A protein surface that mixes oily and charged side chains asks two things of a binder: cover the hydrophobic groups closely, and leave the neighbouring charges either water or a polar partner. The PH domain of human Pleckstrin homology domain-containing family B member 2 offers such a surface, along a helix and the strands beside it. Here the binder was a nanobody.

Target sequence: AFVKSGWLLRQSTILKRWKKNWFDLWSDGHLIYYDDQTRQNIEDKVHMPMDCINIRTGQECRDTQPPDGKSKDCMLQIVCRDGKTISLCAESTDDCLAWKFTLQDSRT

Starting nanobody: QVQLVESGGALVQPGGSLRLSCAASGFTDGIYIYSWYRQAPGKEREWVAAINSRSSRTSYEDSVKGRFTISRDDARNTVYLQMNSLKPEDTAVYYCARIIIHYAYNETYWGQGTQVTVSS

The two are predicted to dock like this:
Amino acid sequence: AFVKSGWLLRQSTILKRWKKNWFDLWSDGHLIYYDDQTRQNIEDKVHMPMDCINIRTGQECRDTQPPDGKSKDCMLQIVCRDGKTISLCAESTDDCLAWKFTLQDSRT
Amino acid sequence: QVQLVESGGALVQPGGSLRLSCAASGFTDGIYIYSWYRQAPGKEREWVAAINSRSSRTSYEDSVKGRFTISRDDARNTVYLQMNSLKPEDTAVYYCARIIIHYAYNETYWGQGTQVTVSS
């Protein structure tokens, strides 16, 4: 079952551009994101219990700046065991908190 | 019919302490987050601290870490913000919020706010 779904801005690794992706967090801890809400094209997936070693929010975020018009309080990063960091920006501070806690809970 | 009521705001000297309370009523059980926000005159509302209903995990904005503590009393449906080592820059209206997480969206309910003034 889904725990939380919605849009998040995700920063590309090389060009540091912000792109909107649709994210699904499943109750088994899989986080899957797509080009859009039709879910036709998977961009990537993360198994939160196995892959995630840290979640950063707000001022804790490293090597990134918020998109124009967004507060740093909307920022979060998923730090993965393989060295990947997924930099994200939620639609609001409330949404960022919701993503943070649900992602943290999904780790076990 | 749902309601959040903050209390405990006061005038206090720098270095002092204050405990804010937020009593919730009319809500059904579920997965939710209690959060404190604050808004100083002429500034945008900013997030301060949050506590998760399920796991009791907490999170704090950097400028308040080590000085503020969020906690909850489930029996009284109340969340608290213990504020220590208060500074003039903590002066603001403090708002309690309850964020209810639904599958595809969040619902946020706000209290009316309580004024905290830190001044000599």

All structures and outcomes came from comparing computer predictions of the complex, not from measurements. Numbering runs sequentially along each chain rather than following an antibody scheme.

In the starting model, the nanobody's I33, W47 and A50 gathered around a patch formed by target L97 and F101. CDR2 met target D105 at one end of that helix, while CDR3 met target D94 and D95 at the other and reached the strand carrying K4 and S5. Each candidate was made from the running best, initially this starting design.

The first candidate combined A to V at position 50 with A to H at position 104. Placed in the running best, the pair shifted predicted binding unfavorably. V50 still lay against target L97 and F101, and H104, like the alanine, only grazed target S5. Nearby, however, binder I33, S55 and R57 lost contacts with the helix. The larger valine may have nudged the surfaces apart, though the substitutions were not tested separately.

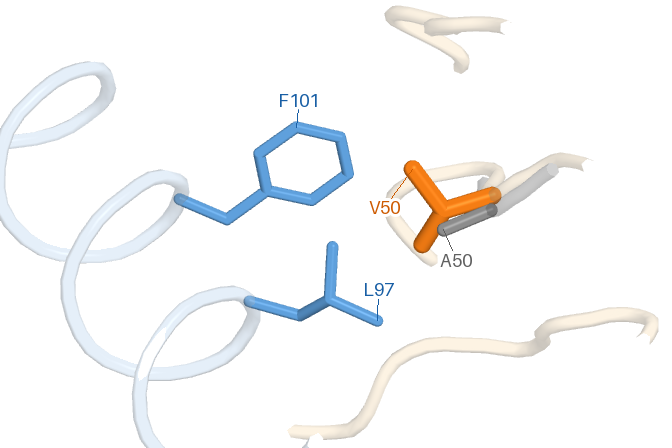
A to V at position 50 beside target L97 and F101, with the old side chain gray, the new one orange and target residues blue. Dashes in these pictures mark polar contacts in a single prediction; the text follows the consensus of the predictions, so the two can differ.

Judged against the running best, I to N at position 99 diminished predicted binding. The CDR3 isoleucine had rested on target D94 and L97, whereas asparagine hardly reached the helix. The backbone hydrogen bond from binder Y103 to target S5 also disappeared, along with other CDR3 contacts, suggesting that I99 helped seat the whole loop.

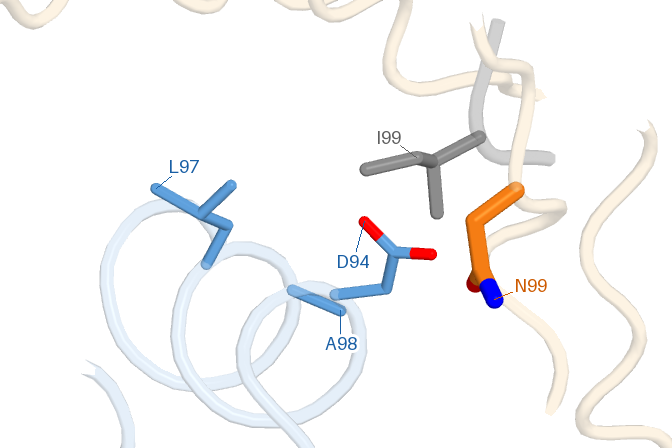
I to N at position 99, with target D94, L97 and A98.

Given I to L at position 33 and I to T at position 51, the next candidate was expected to roughly equal the running best. Leucine in CDR1 still covered target L97 and F101, though no longer A98, and position 51 stayed marginal to the interface. Binder S55 lost its hydrogen bond to target D105. Neither substitution was kept.

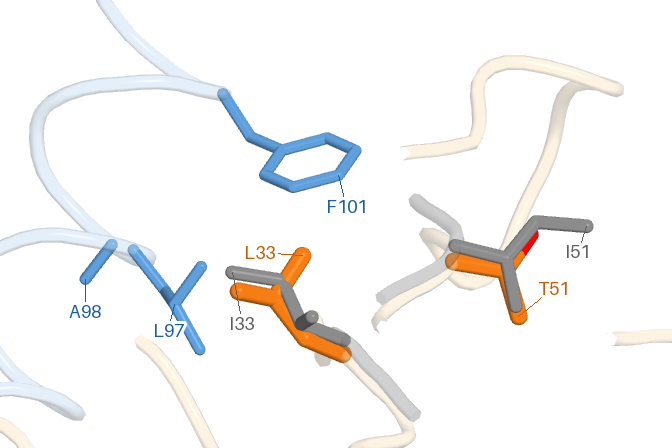
I to L at position 33 and I to T at position 51, with target L97, A98 and F101.

With Y to M at position 103, modelled binding paralleled the running best. Methionine gave up tyrosine's hydrogen bond to target R39 but retained the packing on target F2 and the backbone bond to S5. The tyrosine hydroxyl therefore seemed dispensable.

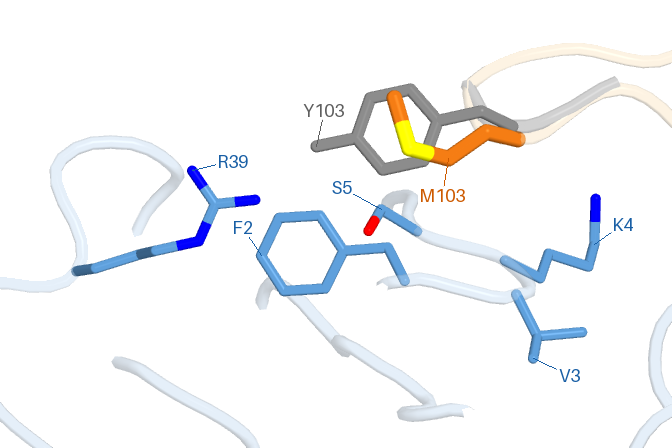
Y to M at position 103, with target F2, S5 and R39.

Under T to A at position 108, interaction with the target was predicted to be disfavored. This CDR3 threonine had both leaned on target D94 and hydrogen-bonded to it. Alanine, shorter and with no hydroxyl to offer the carboxylate, did neither, which probably explains the loss.

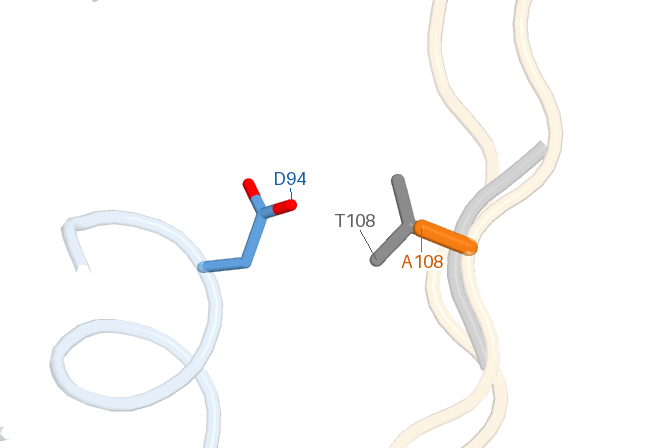
T to A at position 108, with target D94.

Placing I to F at position 101 in the running best shifted computed binding unfavorably. Both side chains sat on target A98 and T102, so the contacts alone do not explain the result. A rigid ring may fit that stretch of helix less well than a branched chain.

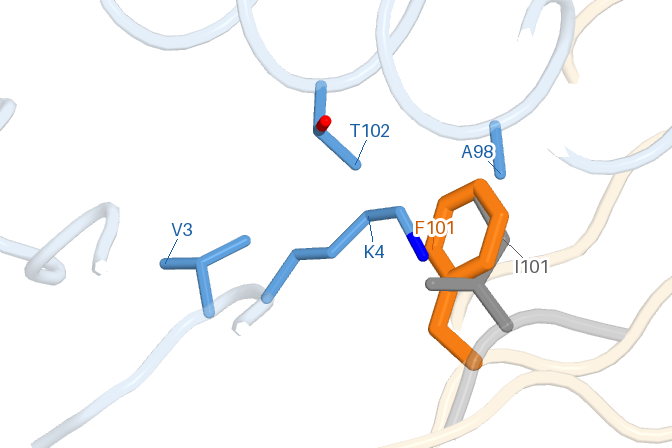
I to F at position 101, with target V3, K4, A98 and T102.

Compared with the running best, R to K at position 54 plus N to D at position 106 conferred essentially no change in predicted binding. Binder N106 had hydrogen-bonded to target K4 and D95. Aspartate made a salt bridge with the former but brought a like charge near the latter, effects that may have cancelled. K54 had no steady contact, and elsewhere in CDR2, hydrogen bonds to target D105 gave way to one with the backbone of target Q104.

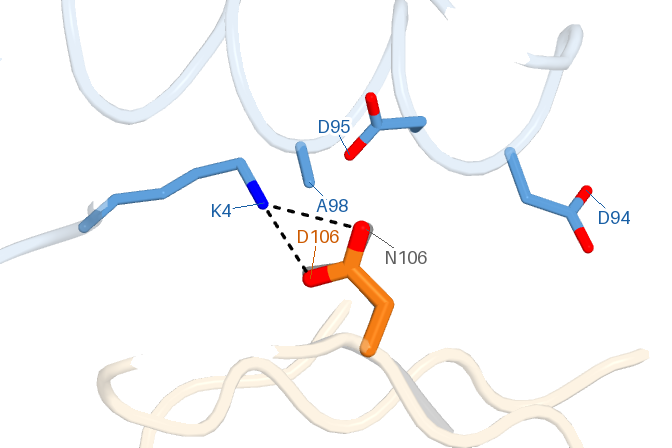
N to D at position 106, with target K4, D94 and D95.

Given A to Y at position 104, the candidate was expected to surpass the starting design in binding, and it became the running best. Where alanine had merely brushed target S5, tyrosine lay against F2, S5 and W22, and binder Y103 gained contact with target V3. The likely benefit was covering aromatic surface that a methyl group could not reach.

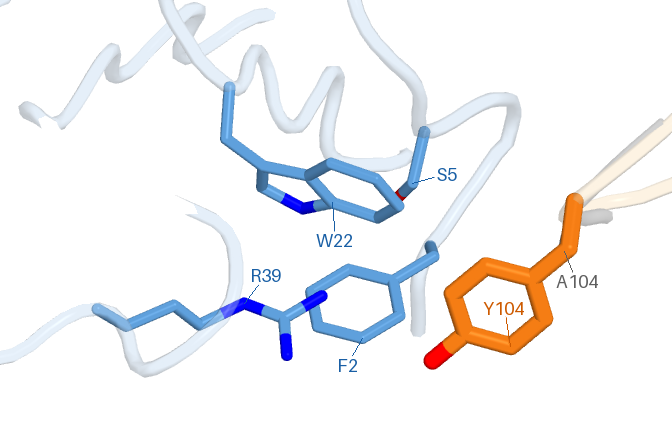
A to Y at position 104, with target F2, S5 and W22.

The candidate with S to A at position 55 and N to Y at position 106 underperformed the running best in modelled binding. A55 could not hydrogen-bond to target D105. Y106 traded the bonds to target K4 and D95 for one to S92 and packing on D94 and D95, while binder Y104 slipped off target F2. A bulky ring may suit this charged cluster poorly, but either substitution could have contributed.

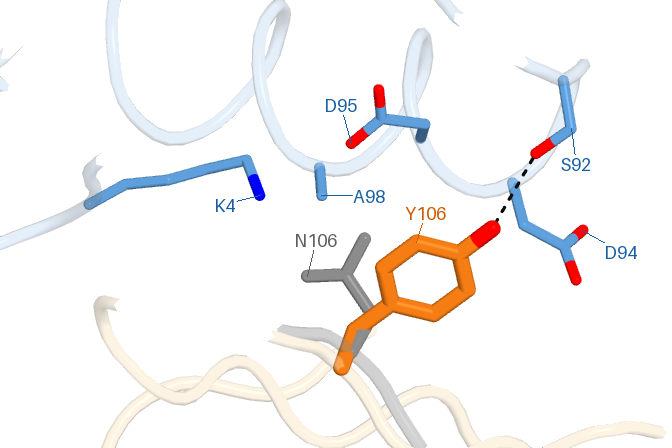
N to Y at position 106, with target K4, S92, D94 and D95.

With A to I at position 50, the interaction was predicted to be strongly disfavored. Alanine had touched both target L97 and F101, yet the larger isoleucine held only L97. Contacts rearranged around it, and binder D62 ended up near the like charge of target E60. Together with the earlier valine, this suggested there was little room at position 50.

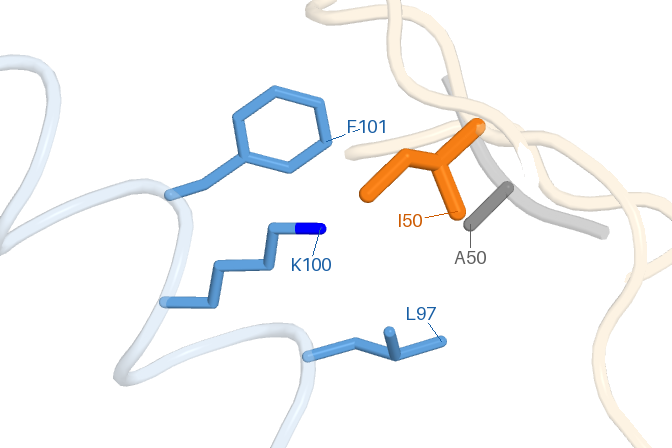
A to I at position 50, with target L97, K100 and F101.

S to G at position 55 and Y to L at position 104, placed together in the running best, shifted predicted binding favorably, and both were carried forward. Glycine gave up the hydrogen bond to target D105, and leucine kept only W22 among tyrosine's target partners. Binder R57 gained a bond to the backbone of target Q104, but it had also done so in candidates that did not improve. The contacts thus leave the gain unexplained, and neither substitution can take sole credit.

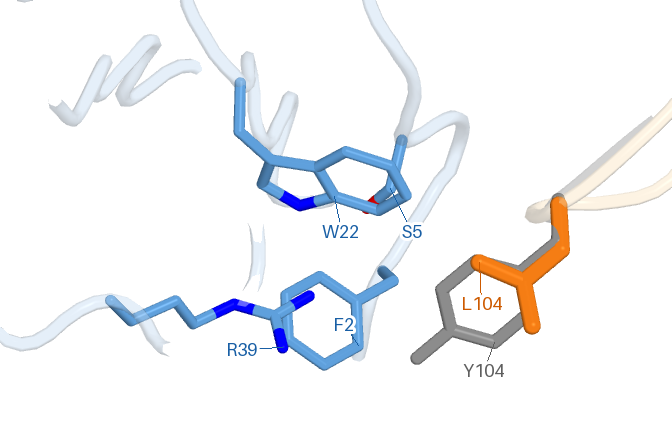
Y to L at position 104, with target F2, S5 and W22.

Judged against this new running best, Y to I at position 103 with L to D at position 104 left computed binding about level. I103 preserved the contact with target F2 and the backbone bond to S5, while D104 let go of target W22. A gain at one position may have masked a loss at the other.

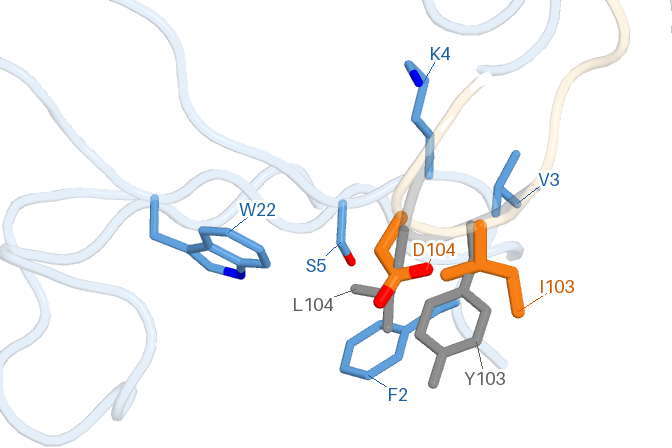
Y to I at position 103 and L to D at position 104, with target F2, S5 and W22.

Given L to K at position 104 alone, binding was expected to fall short of the running best. Lysine lost the contact with target W22 and only skimmed S5. Its charged tip presumably preferred water, leaving exposed the indole ring that leucine had covered.

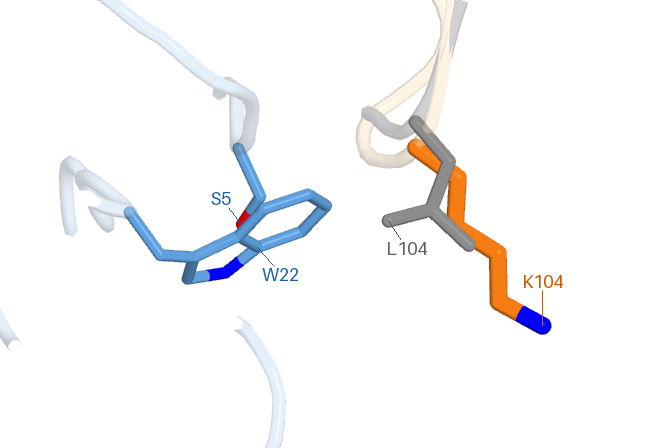
L to K at position 104, with target S5 and W22.

The candidate carrying S to Y at position 35 underperformed the running best in predicted binding. Serine had scarcely reached target L97, whereas tyrosine pressed on L97 and D94 and hydrogen-bonded to the latter. Binder I33, however, lost target A98. The added bulk may have cost more in overall fit than its new contacts repaid.

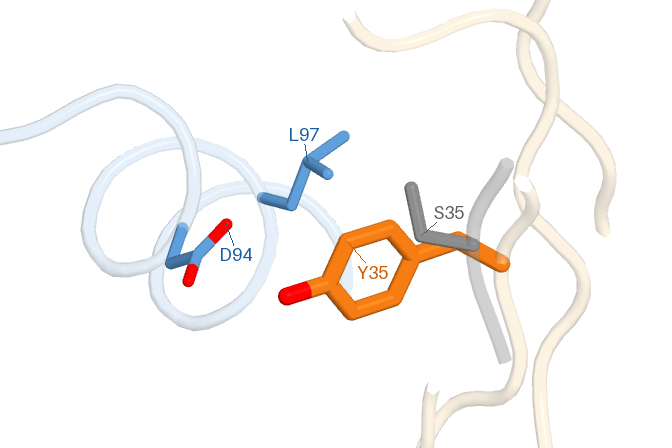
S to Y at position 35, with target D94 and L97.

Under I to F at position 101, now in the background containing G55 and L104, the modelled interaction was strongly disfavored. The ring again met target A98 and T102, but this time binder I33 lost its hold on A98. Setbacks in both backgrounds pointed to a shape mismatch.

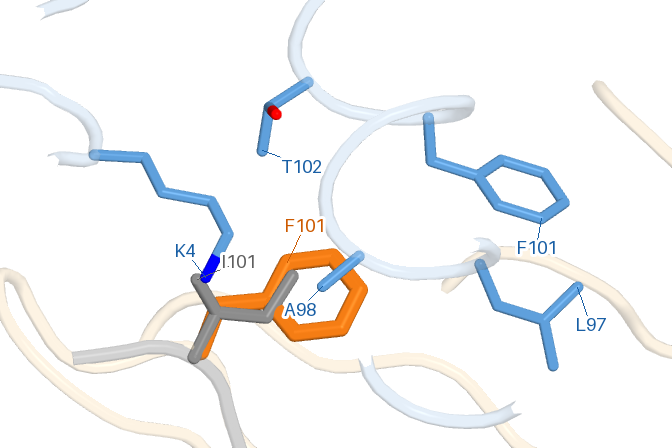
I to F at position 101, with target L97, A98, F101 and T102.

R to N at position 54 and R to K at position 57, added to the running best, left predicted binding about where it was. Position 54 had little contact to lose. K57 settled on target F101, giving up arginine's salt bridge to D105 and its contacts with Q104. Those polar links may have been worth little, as is common where water competes for them.

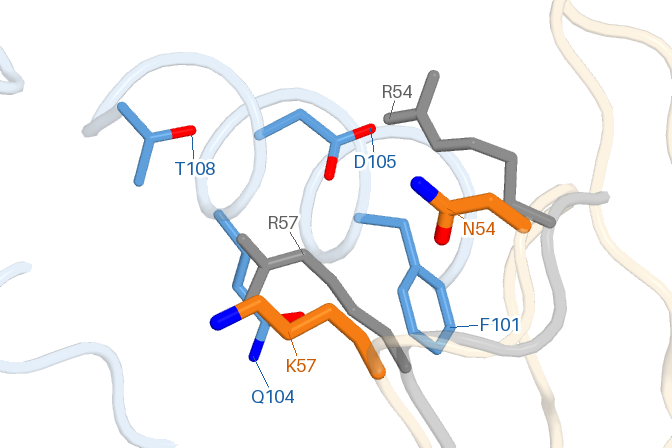
R to N at position 54 and R to K at position 57, with target F101, Q104 and D105.

Relative to the running best, S to W at position 59 with T to Y at position 108 greatly diminished predicted binding. The original small hydroxyl side chains had hydrogen-bonded to target K100 and D94, respectively. With large aromatics in their place, the nanobody could not be positioned reliably, so crowding is plausible but no new contacts can be described.

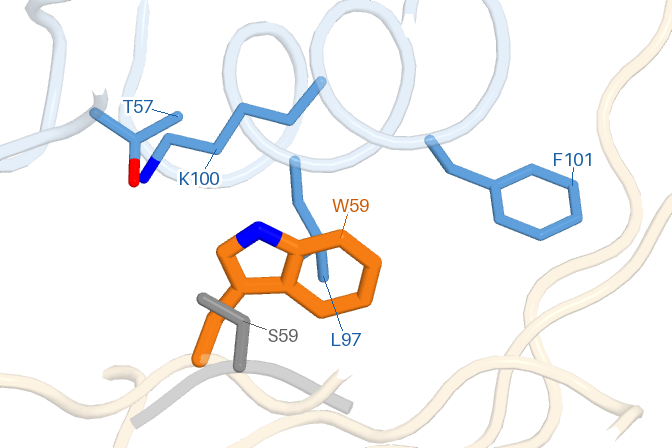
S to W at position 59, with target T57, L97, K100 and F101.

Given Y to V at position 103, the candidate was expected to bind better than the running best, and replaced it. Valine kept the contact with target F2 and the backbone bond to S5, while packing against K4 instead of S5. Beta-branched residues favor extended backbones, so valine may have steadied the pairing with the target strand. That would fit methionine's neutral result and isoleucine's possible compensation for binder D104.

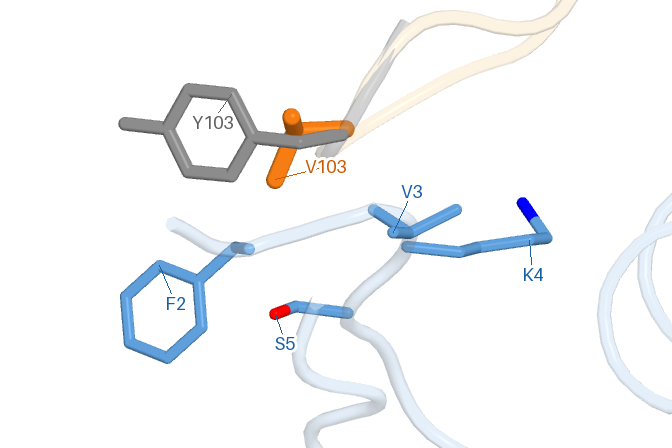
Y to V at position 103, with target F2, V3, K4 and S5.

With R to K at position 57 on its own, computed binding paralleled the running best, and arginine stayed. Lysine retained the packing on target F101 but lost the links to Q104 and D105, and binder W47 lost target D73. Once again, the salt bridge appeared optional.

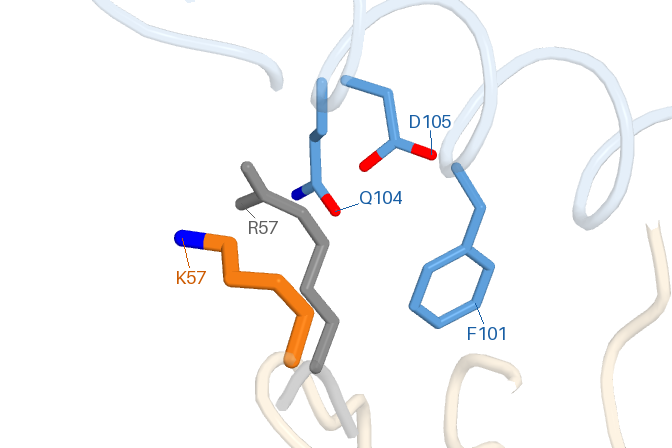
R to K at position 57, with target F101, Q104 and D105.

The best design overall differed from the start by S to G at position 55, Y to V at position 103 and A to L at position 104. Its predicted binding was far better than the starting nanobody's, and its interface was modelled with confidence.

Final nanobody: QVQLVESGGALVQPGGSLRLSCAASGFTDGIYIYSWYRQAPGKEREWVAAINSRGSRTSYEDSVKGRFTISRDDARNTVYLQMNSLKPEDTAVYYCARIIIHVLYNETYWGQGTQVTVSS

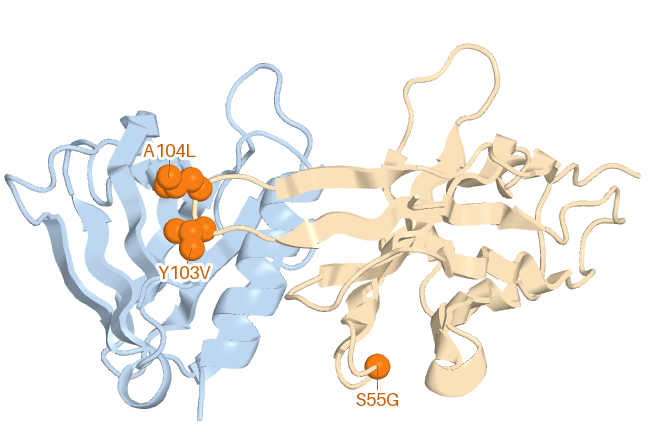
The final complex, with the target pale blue, the nanobody pale orange and side chains that differ from the start as orange spheres.

For this target, the predictions favor a close hydrophobic fit over the helix at L97, A98 and F101. On the binder, that means a small alanine at 50 beside W47, isoleucine or leucine at 33, and isoleucines at 99 and 101. Along the strands, they favor valine at binder position 103, its backbone paired with target S5, and a hydrophobic residue such as leucine at 104 to cover target W22.

Among polar contacts, the predictions favor keeping binder T108 against target D94, and asparagine or aspartate at 106 near target K4, whereas bonds to target D105 appear negotiable. They argue against extra bulk at binder positions 35, 50 and 101, a polar residue at 99, lysine at 104, and large aromatics at 59 and 108 together.